The target was a GST-like protein from an unclassified Rhizobium.

Target sequence: MTIDLHGYRTGNCLRVSVALEEAGLPYTVRQVNLTLGEHHSAAHLALNPSGKVPVIVDHADDPPFVLSQSNAIMMYIDQKRPGVLFPENTMMRAIALERFFYFVTDVIGPGMAAFRVRGSDEARNSLLESSLSAWADAHRFVENSKYMGGDEFSAAEIAAAVYIQAYHRHIDWAAAPRLEQWLQLVMSRPSFERGMKAFGK

The site was a mostly helical surface, where nonpolar side chains such as Phe115, Leu128 and Leu132 lay among charged ones such as Arg124, Glu129 and Arg169. The starting design, a 77-residue minibinder, met it mainly through its third and fourth helices.

Starting binder sequence: MTNLEKLAQLLEKGATADEVSQFLKEHEDSSESELERKKMALAAEVLDEMMANSKTDEEKKKQLKKFSLFIDIMKWL

Predicted starting complex, target first:
């Protein structure tokens, strides 16, 4: 049984494809071409009435299990392969979750919200500055740990690293050498590379 | 490359606000998809707002750095 991943090459969809590859779960990409408006098609709206991507369909169940929300999908993937995306130890899992949600809420959230601001460059810049500062401050997480989420690879690395291409040239890497080492460690993983290429390119 | 990707490269190479403004004007009626045209239109609107609120060359440089981050994130939408 395989998982269908409905999506397009966006940060939210790439977090899911990387998570599937890291968990070793078989999946088939179903392109939902946002440039052609396919996320508004009757077929896609039947899977997700909000018209957003990603959506997974897990055929291990009858009827198949349908799930949207990229971060909920990552939690679902963790349950199918325990210990891969989040440690099983209670306290270590809590720290990995803390760092995962740090990147989701303090980095990605404000960065994405900036596109909804109209008529106030001050408000937009505040959101962008908050996002970049939170990402840059994450160097603290790898000062005494191999990974953002602790001593083992976790979903926190996925949340942090998928958006790094947007932030990379805006970070003072000379001031954060451990952060640069962390990035090389994460991006060199073959499963990470495969997940980043799941929708082409 | 999309025009948004070309814009991001122009910004990476250190283009001035005038060069960025000219690029956006030259591509406002491109034959790209509706989604890409909406992104470029938003980029042009945001640049105009930032430049209208910038009084010095130093303020324009500062705003252009933030605009660059805005564009780099937009590529992932």
């Amino acid at each position: 049984m395989t998982i269908d991943l409905h999506g397009y090459r966006t940060g939210n969809c790439l977090r899911v494809s990387v998570a599937l590859e890291e968990a070793g779960l078989p999946y088939t990409v179903r392109q939902v071409n946002l440039t052609l408006g396919e996320h508004h098609s009757a077929a896609h709206l039947a899977l997700n009435p909000s018209g957003k991507v990603p959506v997974i369909v897990d055929h291990a169940d009858d009827p198949p299990f349908v799930l949207s929300q990229s971060n909920a999908i990552m939690m679902y993937i963790d349950q199918k392969r325990p210990g891969v995306l989040f440690p099983e130890n209670t306290m270590m899992r809590a720290i990995a979750l803390e760092r995962f949600f740090y990147f989701v809420t303090d980095v990605i959230g404000p960065g994405m919200a900036a596109f909804r601001v109209r008529g106030s460059d001050e408000a937009r810049n505040s959101l962008l500055e908050s996002s970049l500062s939170a990402w840059a401050d994450a160097h603290r997480f790898v000062e005494n740990s191999k990974y953002m989420g602790g001593d083992e690879f976790s979903a926190a690395e996925i949340a942090a690293a998928v958006y790094i291409q947007a932030y990379h040239r805006h970070i003072d890497w000379a001031a954060a050498p451990r952060l640069e080492q962390w990035l090389q460690l994460v991006m060199s993983r073959p499963s990470f590379e495969r997940g980043m290429k799941a929708f082409g390119k | 490359m999309t025009n948004l990707e070309k814009l991001a490269q122009l910004l990476e190479k250190g283009a001035t606000a005038d060069e960025v403004s000219q690029f956006l004007k030259e591509h406002e009626d491109s034959s790209e998809s509706e989604l890409e045209r909406k992104k470029m239109a938003l980029a042009a609107e945001v640049l105009d707002e930032m430049m209208a609120n910038s009084k010095t060359d130093e303020e324009k440089k500062k705003q252009l750095k933030k605009f660059s981050l805005f564009i780099d994130i937009m590529k992932w939408l």

All structures and binding effects here were computed, and only experiments could confirm them.

## Step 1: E45A and L77M

Binder Glu45, in helix 3, only grazed target Arg118, while Leu77, at the end of the chain, rested against target Met112 and Phe115. Replacing both was predicted to be helpful, and the pair entered the running best. Ala45 made no lasting contact, and Met77 kept the same partners as leucine. Flexible methionine may have fitted that nonpolar patch better, but neither substitution was tested alone.

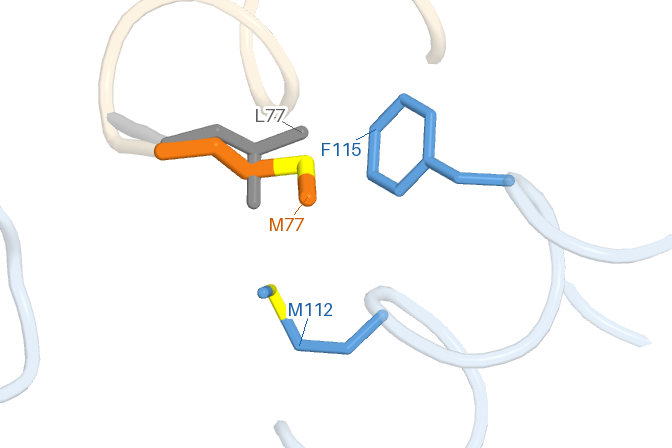
L77M beside target Met112 and Phe115, with the old side chain in gray, the new one in orange and target residues in blue. Throughout, dashed lines are the polar contacts of just the one model drawn; the text goes by what most predictions agree on, which may be fewer bonds.

## Step 2: E49R and I73V

Binder Glu49, in helix 3, formed a salt bridge with target Arg124 and a hydrogen bond to the Gly119 backbone. Ile73, in helix 4, lay against target Gly111, Phe115, Ala166 and Tyr167. Predicted affinity decreased, so the running best stood.

Arg49 paired with target Asp121 but brought positive charge close to Arg124, and binder Asn53 and Gln63 lost their hydrogen bonds to Asp121. The smaller Val73 met Phe115, Leu128 and Tyr167 but no longer reached Gly111 or Ala166. Charge repulsion, looser packing or both could have been responsible.

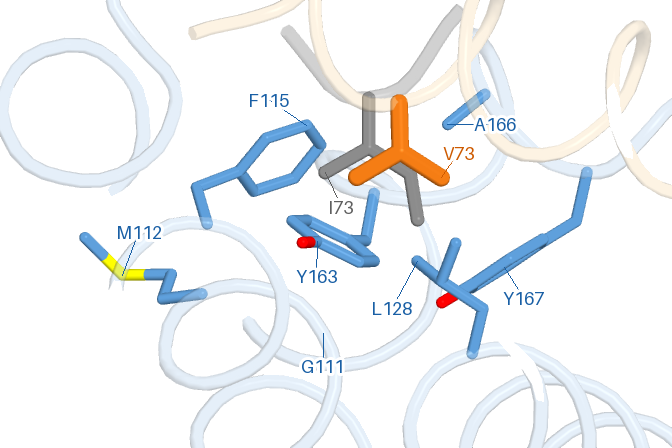
I73V among target residues including Gly111, Phe115, Leu128, Ala166 and Tyr167.

## Step 3: L11W and K66A

Binder Leu11, in helix 1, just brushed target Arg169. Lys66, in helix 4, leaned on target Asn125 and formed a salt bridge with Glu129. The two substitutions were expected to reduce affinity sharply and were dropped.

Trp11 remained peripheral, Ala66 hardly reached the target, and the hydrogen bond from binder Ser68 to target Arg169 disappeared. Losing the long side chain at 66 was a plausible cause, though the bulky tryptophan could also have disturbed the binder.

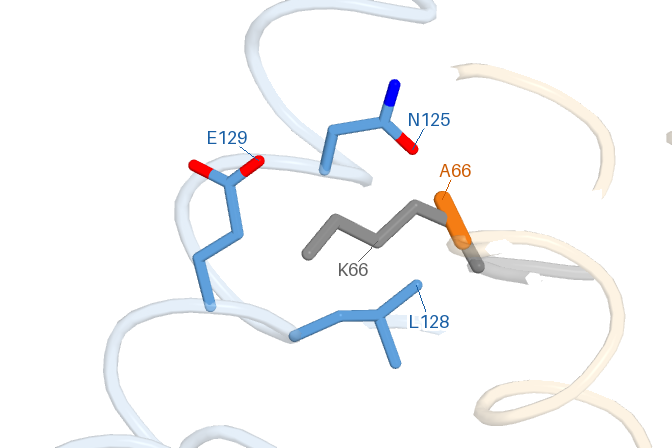
K66A near target Asn125, Leu128 and Glu129.

## Step 4: W76M

Binder Trp76, near the end of helix 4, touched target Leu14, Tyr163, Gln165 and Ala166, and its backbone hydrogen-bonded to that of Gly11. Methionine here was computed to be favorable and joined the running best.

Met76 preserved the backbone bond and settled against Val162 and Tyr163. A slim, flexible nonpolar chain probably fitted this spot more easily than a rigid double ring, so touching more residues was not necessarily an advantage.

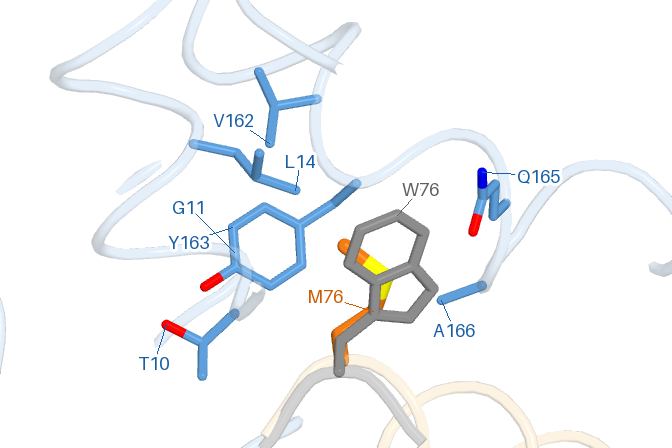
W76M with target Gly11, Leu14, Val162, Tyr163, Gln165 and Ala166.

## Step 5: A45W

Binder Ala45 had at most a glancing contact with target Arg118. Tryptophan in its place was predicted to be very harmful, and alanine stayed.

Trp45 lay against Arg118, while binder Glu49 lost its salt bridge to that arginine and gained contacts with target Gly119 and the Ser120 backbone. The ring seemed to have won its contact at the expense of a neighbor's charge pair.

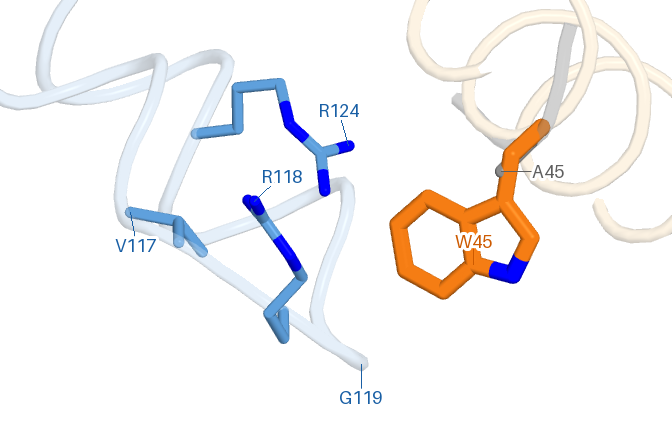
A45W beside target Val117, Arg118, Gly119 and Arg124.

## Step 6: E12M and L69Y

Binder Glu12, in helix 1, rested on target Arg169. Leu69, in helix 4, nestled among target Leu128, Leu132, Tyr167 and His170. With both replaced, predicted affinity decreased steeply, and the running best was unchanged.

Met12 still touched Arg169 but offered no opposite charge. Tyr69 kept leucine's partners and added a hydrogen bond to target Ser131, yet binder Ile73 lost contact with Tyr167. The ring may have crowded the pocket, although its effect could not be separated from that of E12M.

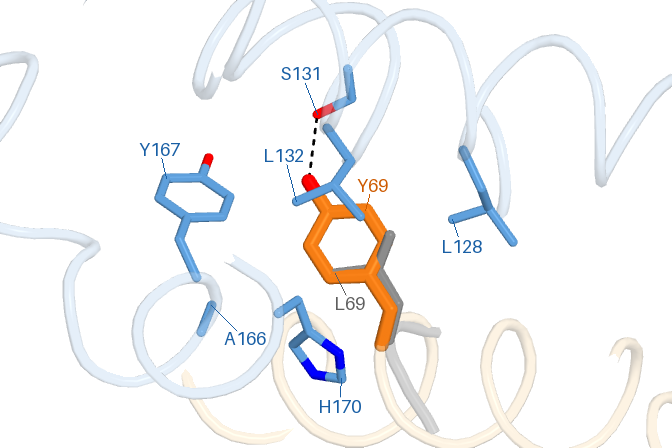
L69Y among target Leu128, Ser131, Leu132, Tyr167 and His170.

## Step 7: L11A and S68N

Binder Leu11 sat at the fringe of target Arg169, to which Ser68 of helix 4 made a hydrogen bond. This combination was computed to be unfavorable and was not kept.

Ala11 stayed marginal, and Asn68 only skimmed Arg169 and His170. Farther off, binder Glu49 lost its bonds to target Arg118 and the Gly119 backbone. Asparagine may have had the wrong reach to replace serine's hydrogen bond, but L11A could also have contributed.

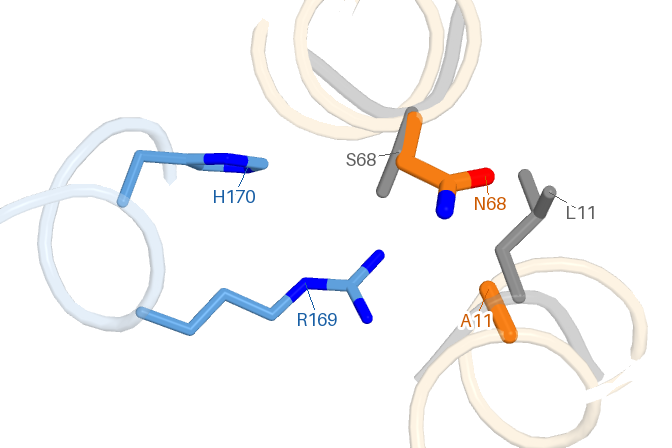
S68N and L11A with target Arg169 and His170.

## Step 8: A45D

Binder Ala45, at the edge of the interface by target Arg118, next became aspartate. The substitution was expected to reduce affinity, so the running best retained alanine.

Despite the nearby positive charge, Asp45 found no stable partner, and binder Glu49 lost its hydrogen bond to the target's Gly119 backbone. As with tryptophan, the cost may have come from unsettling Glu49. Aspartate is also a poorer helix former than alanine.

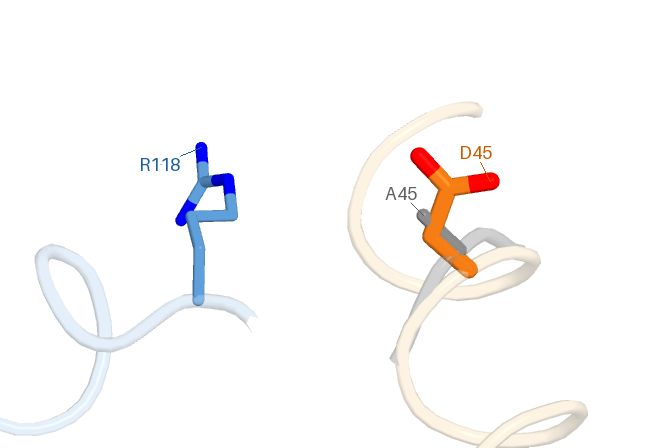
A45D near target Arg118.

## Step 9: L69E

Glutamate replaced binder Leu69 in the pocket lined by target Leu128, Leu132, Tyr167 and His170. The change was computed to be highly unfavorable and was discarded.

The binder could no longer be placed reliably on the target, so no new contacts could be read. A likely reason was the cost of stripping water from a charged group in largely nonpolar surroundings.

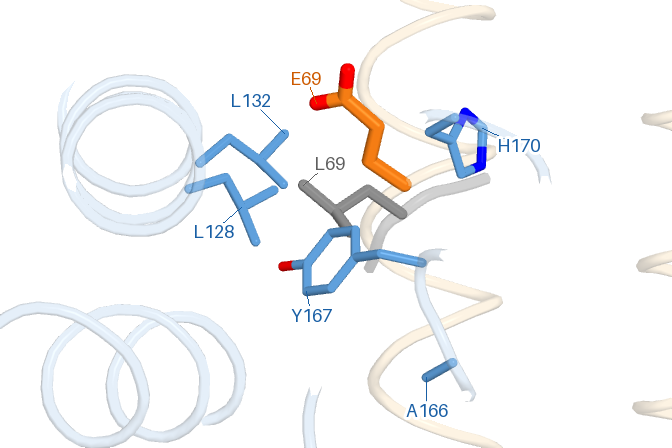
L69E with target Leu128, Leu132, Ala166, Tyr167 and His170.

## Step 10: L69T

Threonine, small and uncharged, was tried in place of binder Leu69, between the same target leucines, tyrosine and histidine. Predicted affinity decreased greatly, and leucine remained.

Thr69 touched Leu132 and hydrogen-bonded to His170 but fell short of Leu128 and Tyr167. Binder Glu49 also lost its bond to the target's Gly119 backbone. A new hydrogen bond apparently could not make up for an underfilled nonpolar pocket.

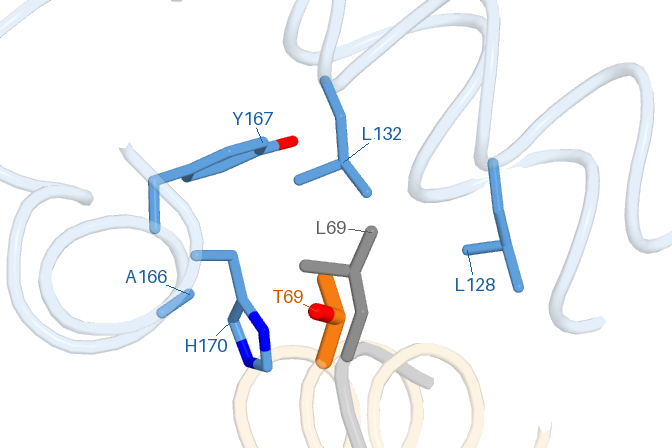
L69T in the pocket of target Leu128, Leu132, Tyr167 and His170.

## Step 11: K66D and L69D

Binder Lys66 lay along target Asn125 and paired with Glu129, while Leu69 occupied its pocket a helical turn away. Making both aspartate was predicted to be severely harmful, and neither was carried forward.

No trustworthy bound arrangement emerged. Asp66 would presumably have faced the like charge of Glu129, and Asp69 would have repeated glutamate's mismatch with the pocket.

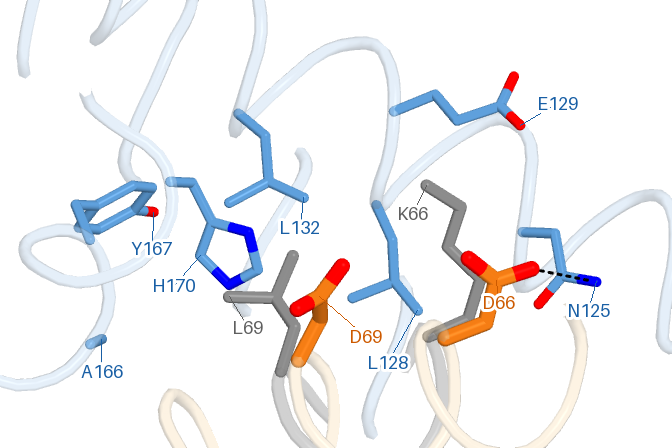
L69D and K66D with target Asn125, Leu128, Glu129, Leu132, Tyr167 and His170.

## Step 12: L69M and D72E

Next to binder Leu69 and its pocket, Asp72 of helix 4 touched target Ala166, formed a salt bridge with Arg169 and hydrogen-bonded to His170. These chemically conservative substitutions were expected to reduce affinity markedly, leaving the running best as it was.

Met69 kept leucine's partners and reached target Ser131. Glu72 held the salt bridge but lost the His170 bond, and binder Ile73 traded target Tyr167 for Ala166. This region seemed sensitive to side-chain length and shape, though either substitution could have caused the loss.

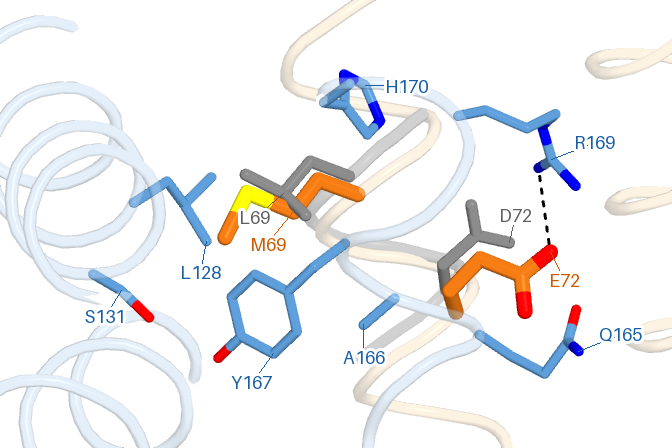
L69M and D72E with target Leu128, Ser131, Gln165, Ala166, Tyr167, Arg169 and His170.

## Step 13: M74E and M76R

In helix 4, binder Met74 rested on target Phe115, and Met76 on Val162 and Tyr163. Introducing charges at both was computed to be strongly unfavorable, so the methionines stayed.

Glu74 still touched Phe115 and gained a salt bridge with target Arg116, and binder Glu5 gained one with target Arg9. Arg76 kept the backbone bond to Gly11 but left Val162 and Tyr163 for Ala166. Binder Gln63, Asp72 and Ile73 also lost contacts. The new salt bridges probably could not repay the disrupted nonpolar packing.

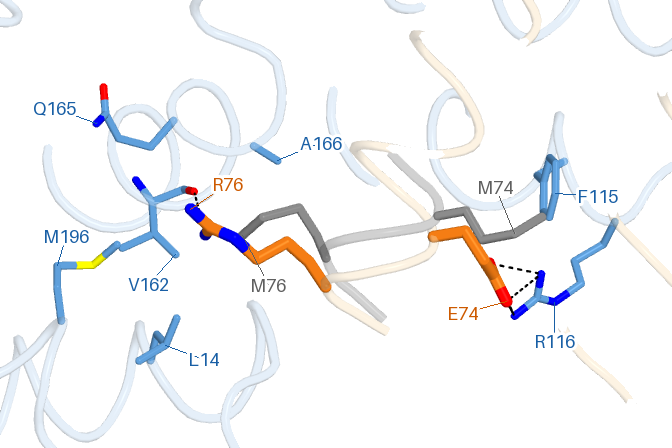
M76R and M74E with target residues including Phe115, Arg116, Val162 and Ala166.

## Step 14: K66Y

Tyrosine replaced binder Lys66, which had lain against target Asn125 and formed a salt bridge with Glu129. Predicted affinity increased, and Tyr66 became part of the running best.

The salt bridge was gone, but the ring spread across Asn125, Leu128 and Glu129. Covering this surface seemed to matter more than pairing charges, which also fitted the setbacks in the steps that included the short alanine and aspartate.

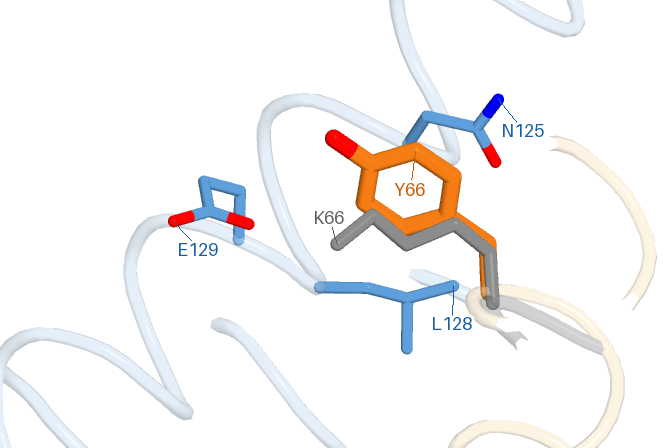
K66Y against target Asn125, Leu128 and Glu129.

## Step 15: E12L and F70L

Binder Glu12 leaned on target Arg169, and Phe70, in helix 4, contacted target Ala114, Phe115, Arg124 and Leu128. Leucine at both positions was predicted to be harmful and was not adopted.

Leu12 still touched Arg169, while Leu70 kept the nonpolar partners but lost Arg124. Either the missing ring or the missing negative charge could have explained the result.

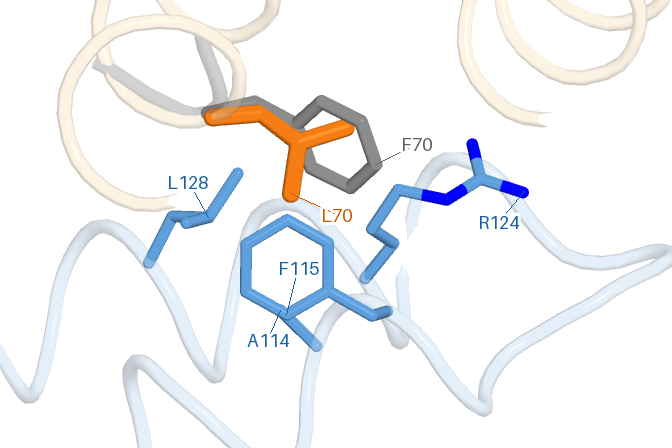
F70L among target Ala114, Phe115, Arg124 and Leu128.

## The final design

The best design came from step 14 and carried E45A, K66Y, W76M and L77M. Its predicted affinity was far above that of the starting design, and its interface was modelled with confidence.

Final binder sequence: MTNLEKLAQLLEKGATADEVSQFLKEHEDSSESELERKKMALAAAVLDEMMANSKTDEEKKKQLKYFSLFIDIMKMM

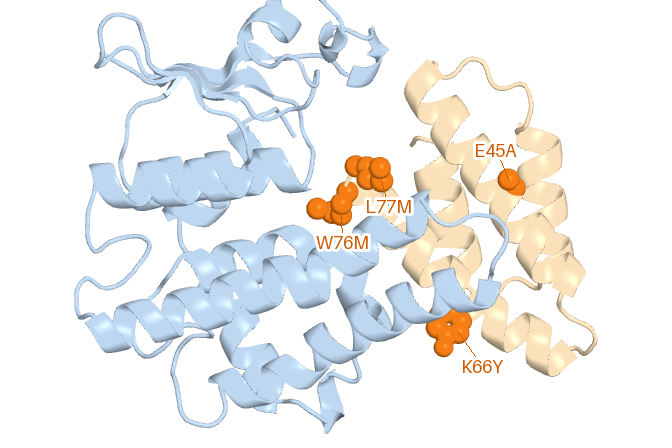
The final complex, with the target in pale blue, the binder in pale orange and the side chains that differ from the start as orange spheres.

## What this target wanted

The predictions favored a nonpolar face on binder helix 4. Leu69, between target Leu128, Leu132, Tyr167 and His170, was the clearest case, since neither a charged nor a small polar replacement was tolerated. Single substitutions also supported tyrosine at 66 and methionine over tryptophan at 76. Binder Phe70, Ile73, Met74 and Met77 gathered around target Phe115, though evidence for each came only from paired substitutions.

With the same caution, the predictions favored keeping the binder's polar rim: Glu49 facing target Arg118 and Arg124, and Glu12, Ser68 and Asp72 around target Arg169. At binder position 45, small neutral alanine was preferred to tryptophan or aspartate. They argued against putting charge into the nonpolar face, shortening the side chains that filled it, and gaining a hydrogen bond or salt bridge at the price of existing packing.